The surface this nanobody covers has two parts: a helical face with exposed hydrophobic side chains, and a neighbouring stretch of strands and loops where greasy and charged residues mix. It belongs to methyltransferase-like protein 27 from Antennarius striatus.

Target sequence, possibly a single domain: MSSVSKIVESAAVYVASLSTSSTPREKTNYYSSSAEIYETVSNVLDYRGPSLAASIISAHFSGDREAAVVLDVACGTGLVAKQLVTQGFKQIVGVDGSNAMLELSRKTGLYKDLKQCLLGEEPLSVHWGLFDVVVIVGGLTIGHVPVNVVRELFDFAKPGGYICMTTRDSCDNAEFKHALENELKQMEEECLWTCVEVTKEREWIKIKPERGYNYMTGIVYLYKKI

Starting nanobody: QVQLQESGGGLVQPGGSLRLSCAASGSSIELYIVGWYRQDPGKGRELVALIIFEDTTAYAGSVKGRFTISRDNAKNTVYLEMSSLKPEDTAVYYCNAASLSEDEPGKDFWGQGTQVTVSS

Predicted starting complex, target first:
């Protein structure tokens, strides 16, 4: 058997990729996917991560949104950018480790630029300067990246800029969430940034217990670089 | 935890039909997002169809109108009914089940695949 069993994009994907059943390296460059399928699954699972993150950024961002430059990290198919555009943001740069995802994001026409980068395995090296907003939705979870990636996200924000991060609040992610929150707090004690808002969303995404439906909880962290 | 076994592949003439089966054991298939993928030699896997929750379905554009995914919870089996088959549909077809549980969200499992060959 060739590489078939190692190359999985369960990109249903936004949500099914909550699992880390494959390494990020194994998922690159082998998938063919349809934006229609990905959007259908996202809608059916009622995935609120992207819209909530965009809403929280919008509630606190008081500058010129059309001029503001946003870095969308682990951008996937562009769900976060789609929400940010509805909030008046225009200058969005996307980064993702999957060429298949970047191709889908390119087709949206929402991004000023797109770059492939395997977050956590290689430095997030962009030559675009600093950003007014850095956002990552869905990429900070167990098995995907080390917690210290948040320091790279911080480095790409302008002084006074925002860093918006999410993680899921599920049993399998509890150890990662704890380590993440400790790192965010440590950086605050280092006077690198300040906490603006931490929001728990009880209806982050649908899950399927044996009977009926329920929701998983997710968390949005909004920080402002000093 | 769930194990998947595909069957129903074979050789068929263009315009013909096949029914693929993905029999699940070890767990109820309704607790998963179930998808059919296909793979040509030397290429990546393409998601062809999926079924989730109360039988919500989605299809790749290349098969829409020709393929139907369905689920029989009593038999713990997911089907792919393929009609109007074309040579381009020749591939190994794989069943995938991705967990919707809170404990292991998105963890997925694969069958071993079944060959479909459409040849004149």
């Amino acid at each position: 058997m060739s590489s078939v069993s190692k190359i999985v994009e369960s990109a249903a994907v936004y949500v099914a990729s909550l699992s880390t059943s494959s390494t990020p390296r194994e998922k690159t460059n082998y998938y063919s996917s349809s934006a229609e399928i990905y959007e259908t699954v996202s809608n059916v699972l009622d995935y609120r991560g992207p819209s909530l993150a965009a809403s929280i950024i919008s509630a606190h961002f008081s500058g010129d949104r059309e001029a503001a430059v946003v870095l969308d990290v682990a951008c996937g198919t562009g769900l976060v950018a789609k929400q940010l555009v509805t909030q008046g943001f225009k200058q969005i740069v996307g980064v993702d480790g999957s060429n298949a995802m970047l191709e889908l994001s390119r087709k949206t026409g929402l991004y000023k630029d797109l770059k492939q980068c395997l977050l956590g395995e290689e430095p997030l090296s962009v030559h675009w300067g600093l950003f007014d907003v850095v956002v990552i939705v869905g990429g900070l979870t167990i098995g995907h990246v080390p917690v210290n990636v948040v320091r790279e996200l911080f480095d790409f924000a302008k002084p006074g800029g925002y860093i918006c991060m999410t993680t899921r609040d599920s049993c399998d992610n509890a150890e990662f969430k704890h380590a993440l929150e400790n790192e965010l707090k440590q950086m605050e004690e280092e006077c690198l940034w300040t906490c603006v808002e931490v929001t728990k969303e009880r209806e982050w995404i649908k899950i399927k217990p044996e009977r009926g439906y329920n929701y998983m909880t997710g968390i949005v962290y909004l920080y402002k670089k000093i | 935890q769930v194990q998947l076994q595909e069957s129903g592949g074979g050789l068929v003439q263009p315009g013909g039909s096949l029914r693929l089966s993905c029999a699940a054991s070890g767990s109820s298939i309704e607790l998963y997002i179930v998808g059919w993928y296909r793979q040509d030699p030397g290429k990546g896997r393409e998601l062809v169809a999926l079924i989730i929750f109360e039988d919500t379905t989605a299809y790749a554009g290349s098969v829409k109108g020709r393929f139907t995914i369905s689920r029989d919870n009593a038999k713990n089996t997911v089907y792919l009914e393929m009609s109007s088959l074309k040579p381009e549909d020749t591939a190994v077809y794989y069943c995938n089940a991705a967990s919707l549980s809170e404990d292991e969200p998105g963890k997925d499992f694969w069958g071993q695949g079944t060959q479909v060959t459409v040849s004149s």

Both chains are numbered sequentially, without an antibody scheme. Every structure and binding outcome here is computed, not measured. Each candidate is built on the best design so far, the incumbent, and compared with it.

The first candidate is E30->Y/G106->V. In CDR1, E30 grazes target K208; in CDR3, the G106 backbone hydrogen-bonds to target S19. Predicted affinity decreases. Neither replacement makes much contact, the nanobody shifts, and its L100 loses a backbone hydrogen bond to target K208. The loop may need glycine's flexibility.

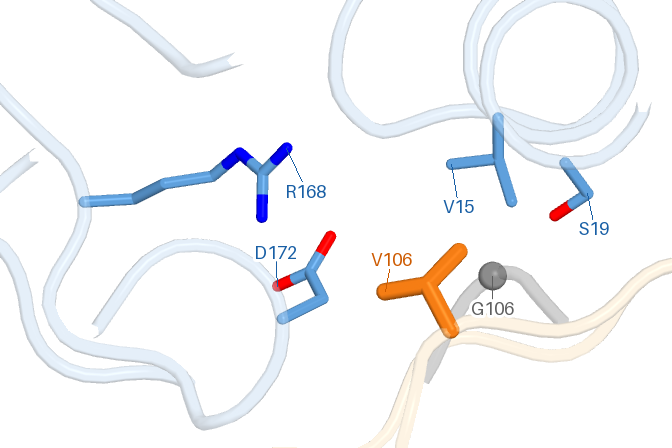
G106->V near target S19 and D172, with the old binder overlaid on the new pose, the old residue gray, the new orange and the target blue. Here and below, any dashes link polar atoms that lie close in one sampled model; the description keeps to bonds found in a majority of the models.

Next comes I52->T/N96->H. I52 in CDR2 rests against target V44 and L45, while N96 in CDR3 has no steady partner. This candidate is predicted to bind worse. It cannot be placed reliably, perhaps because threonine covers the hydrophobic helix less well.

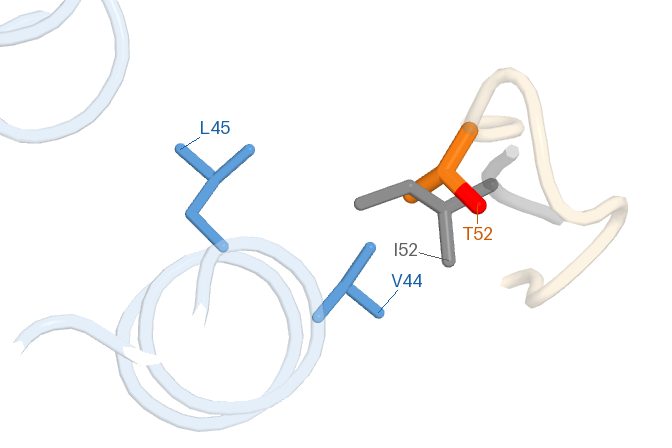
I52->T beside target V44 and L45.

I52->E/Y59->L changes the same isoleucine and a CDR2 tyrosine that brushes target I37. Predicted affinity decreases sharply, and no dependable pose emerges. Burying a carboxylate against valine and leucine is probably costly, though losing the tyrosine may contribute.

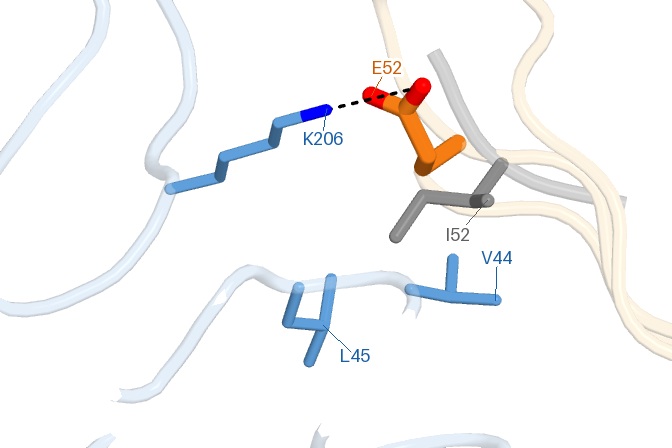
I52->E with target V44, L45 and K206.

In CDR3, D103->N/P105->E replaces an aspartate that skims target D172 and a proline lying against target D172 and M216. It scores below the incumbent. E105 forms a salt bridge with target R168 and a hydrogen bond to S170, but also approaches the negative D172. Repulsion may outweigh the gains, and N103 adds no lasting contact.

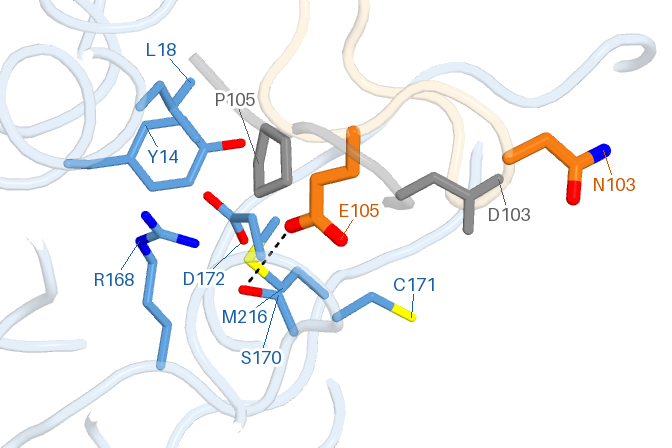
D103->N/P105->E among target R168, S170, D172 and M216.

F53->I/G106->L edits the CDR3 glycine again, plus a CDR2 ring touching target V44, L45, K206 and Y213. The pair is predicted to be neutral. I53 keeps only target V44 and Y213, while L106 finds target S2 and binder I52 trades target L45 for V41. New contacts may offset the lost ones, and the incumbent stays.

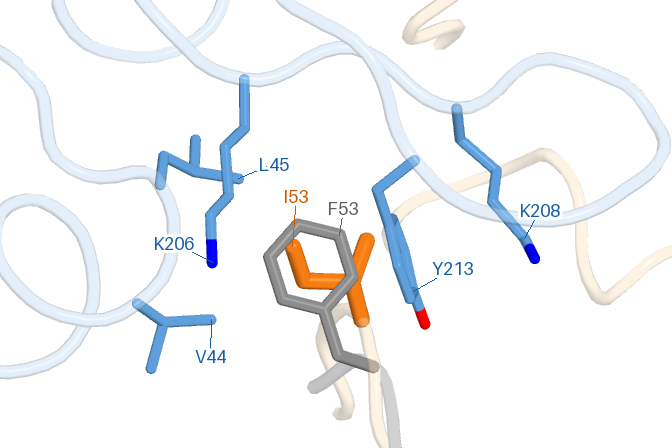
F53->I with target V44, L45, K206 and Y213.

L31->F/F53->N replaces that ring along with a CDR1 leucine leaning on target E210. The modelled interface deteriorates. F31 reaches target K208 as well as E210, but N53 has only a glancing contact with target V44. A small polar amide seems a poor fit for this largely hydrophobic spot.

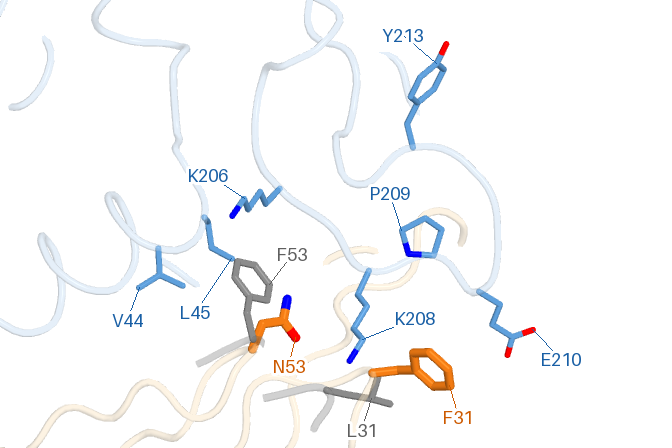
L31->F/F53->N near target V44, K208, E210 and Y213.

With T56->N/L100->G, the edits fall on a CDR2 threonine touching target V44 and the CDR3 leucine that meets target K208 through packing and a backbone hydrogen bond. The combination is predicted to be deleterious. N56 retains its contact, but G100 loses the bond and most of the packing as the nanobody moves. Leucine's side chain plausibly holds the backbone in register.

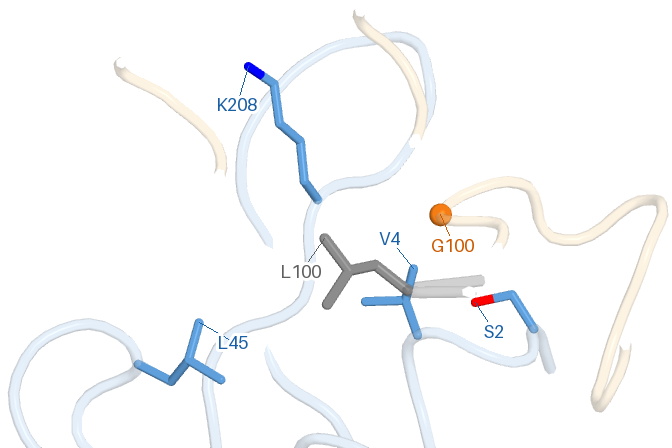
L100->G near target V4, L45 and K208.

E54->I/E102->I removes two charges: E54 in CDR2 lightly touches target Y213, and E102 in CDR3 lies along target I207. The candidate is predicted to bind worse. With no trustworthy pose, contacts cannot explain why.

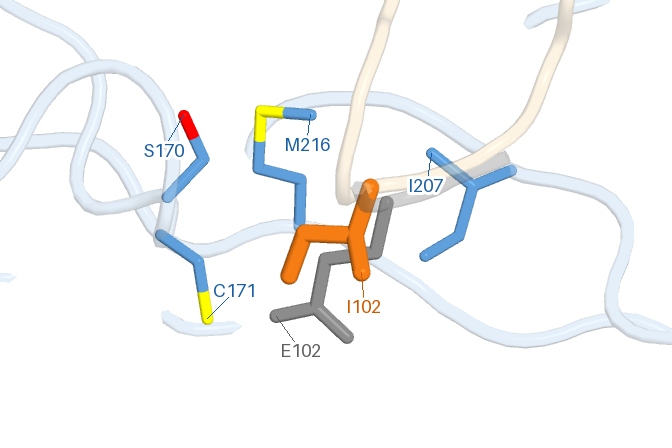
E102->I overlaid on the earlier pose, near target S170, I207 and M216.

E102->M/G106->I revisits the CDR3 residues that meet target I207 and S19. Predicted affinity decreases. M102 sits against target I207 and M216 and pairs backbones with C171, while I106 touches target D172. However, the pose changes and binder F53 leaves target V44, K206 and Y213, so local gains apparently come at CDR2's expense.

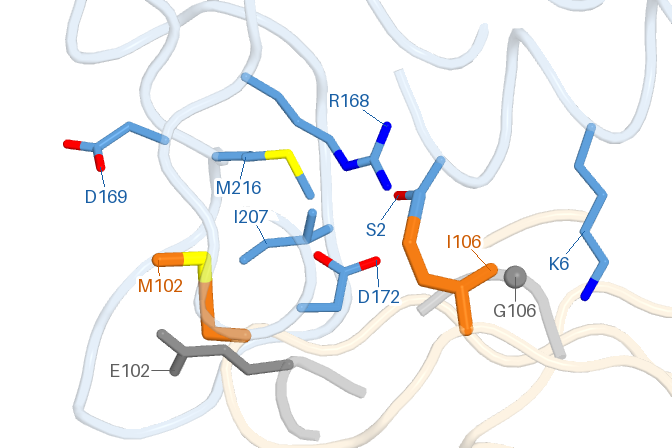
E102->M/G106->I near target D172, I207 and M216, with the old binder overlaid on the new pose.

I52->T/D108->F combines the threonine edit over target V44 and L45 with a change to a CDR3 aspartate that grazes target S21. This scores below the incumbent. T52 holds only target V44, neighbouring F53 loses packing, and F108 finds no stable partner. Both candidates containing T52 fall short, which suggests a preference for isoleucine without isolating it.

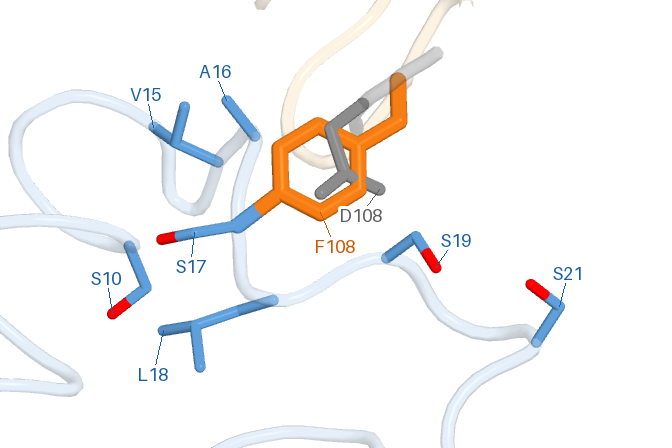
D108->F near target L18, S19 and S21.

In CDR2, L50->S/I52->W alters the leucine covering target I37 and V41 and the isoleucine covering target V44 and L45. It is predicted to bind far worse, and its placement is uncertain. Serine probably leaves a gap, while tryptophan may be too bulky to lie against the helix.

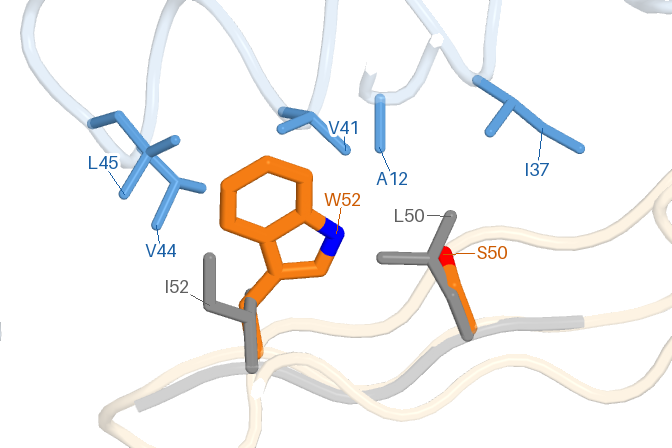
L50->S/I52->W overlaid on the earlier pose, against target I37, V41, V44 and L45.

L50->G/A98->S edits that leucine together with a CDR3 alanine in faint contact with target A16. Predicted affinity decreases steeply, again without a reliable pose. The shared loss of L50 points to its hydrophobic bulk, although each candidate carries a second edit.

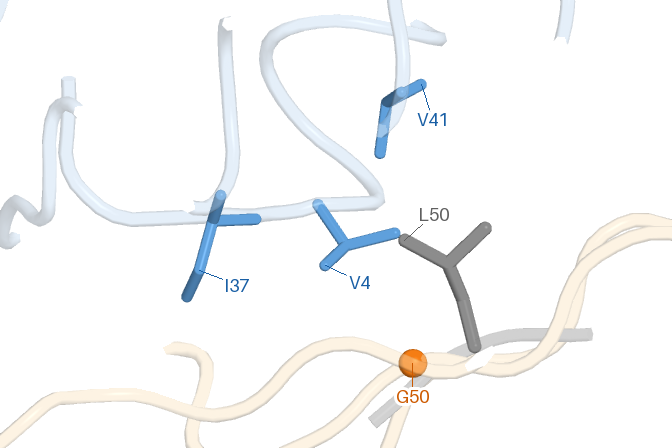
L50->G with target V4, I37 and V41.

Then comes L31->I/P105->R, at the leucine beside target E210 and the proline on target D172 and M216. The modelled interface deteriorates. I31 keeps its contact, but R105 presses against target R168, and binder E102 lets go of target I207. Like glutamate before it, arginine meets a like charge here, a likely penalty.

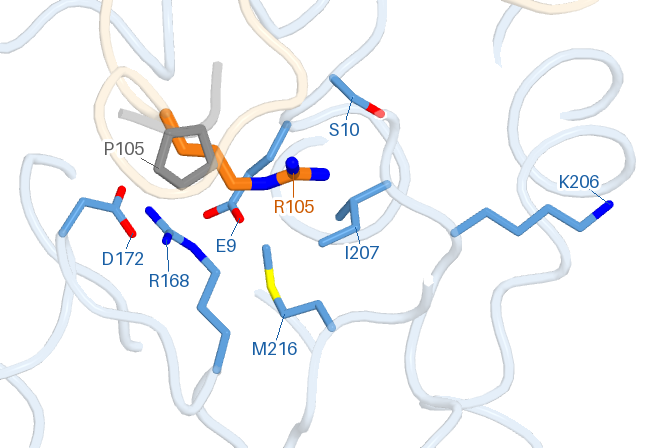
P105->R near target R168, D172 and M216.

A98->V/P105->Y changes the same proline and the alanine near target A16. This candidate is predicted to bind better and becomes the incumbent. In a shifted pose, V98 touches target I7. Y105 nestles against target S3, I205, I207 and M216 and hydrogen-bonds to the K206 backbone. An uncharged ring with a polar tip seems well suited to these strands, though valine may share the credit.

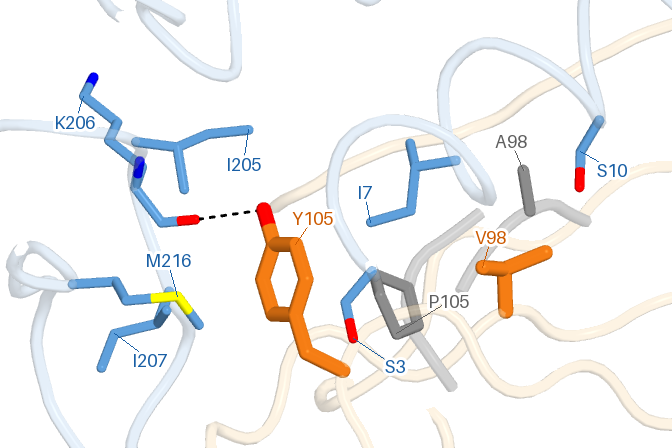
A98->V/P105->Y with target I7, I205, K206, I207 and M216.

On that background, A58->Q/E102->N replaces a CDR2 alanine on target I37 and T40 and the glutamate along target I207. Predicted affinity is essentially unchanged, so neither edit is kept. Q58 hydrogen-bonds to target E36 and T40, and N102 preserves its packing, but framework K64 loses a salt bridge to target E36. One polar interaction may simply replace another.

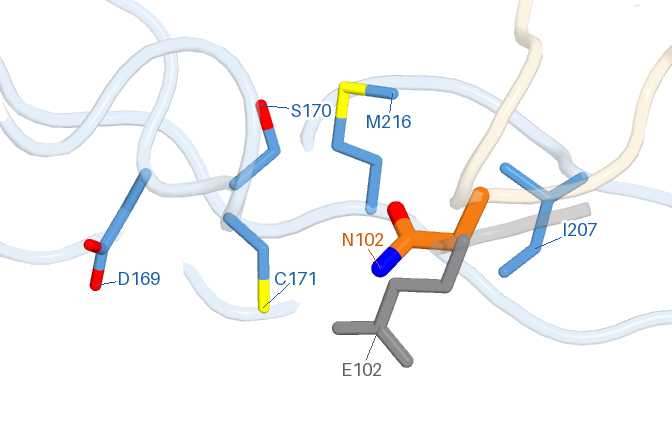
E102->N beside target S170, I207 and M216.

L31->Q/E54->D edits the CDR1 leucine, now resting on target K208, and the glutamate at the edge of target Y213. It scores above the incumbent, and both edits carry forward. Q31 hydrogen-bonds to the backbone of target K208 and lies against P209 and E210. D54 remains peripheral, while binder L50 regains target I37 and V41 and binder F53 loses target K206. The new hydrogen bond is a plausible cause, but the edits are not tested separately.

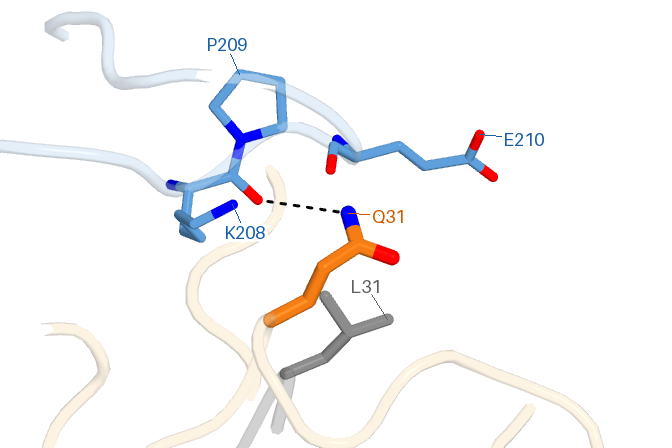
L31->Q with target K208, P209 and E210.

Q31->H/Y105->R replaces the glutamine bonded to target K208 and the tyrosine spanning target I205, I207 and M216. The pair is predicted to be strongly deleterious. H31 bonds to the backbone of target P209 instead. R105 keeps the bond to target K206 but loses I205, and binder E102 slips off target I207. These modest changes only partly explain the drop; placing a charge on hydrophobic strands may add to it.

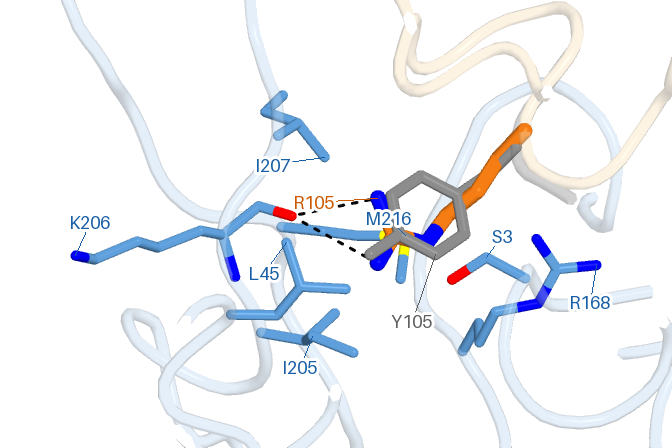
Y105->R among target R168, I205, K206, I207 and M216.

The best design overall carries L31->Q/E54->D/A98->V/P105->Y. It is predicted to bind far better than the start, with moderate confidence in its modelled interface.

Final sequence: QVQLQESGGGLVQPGGSLRLSCAASGSSIEQYIVGWYRQDPGKGRELVALIIFDDTTAYAGSVKGRFTISRDNAKNTVYLEMSSLKPEDTAVYYCNAVSLSEDEYGKDFWGQGTQVTVSS

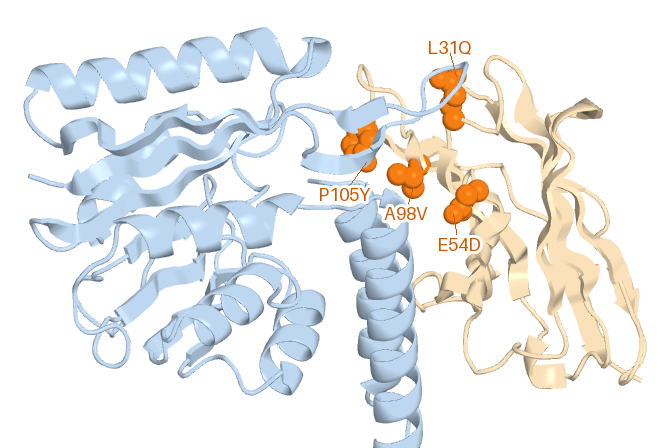
The final complex, with the target pale blue, the nanobody pale orange and the side chains that differ from the start as orange spheres.

On this target, the predictions favor hydrophobic CDR2 side chains over the helical patch of I37, V41, V44 and L45. For the binder, that means leucine at 50, isoleucine at 52 and phenylalanine at 53, where isoleucine may also serve. Along target I205 to E210, they favor packing combined with hydrogen bonds to the backbone, supplied by binder Q31, L100 and Y105. Binder V98 adds a small nonpolar contact near the target's N-terminus, and binder K64 and D108 form salt bridges with target E36 and K6.

Because the edits come in pairs, single-position lessons remain inferences. Still, the predictions argue against stripping down binder positions 50 or 100, putting polar or oversized residues at 52, a small polar one at 53, or either charge at 105. Extra CDR3 contacts seem to offer little if they pull CDR2 off the helix.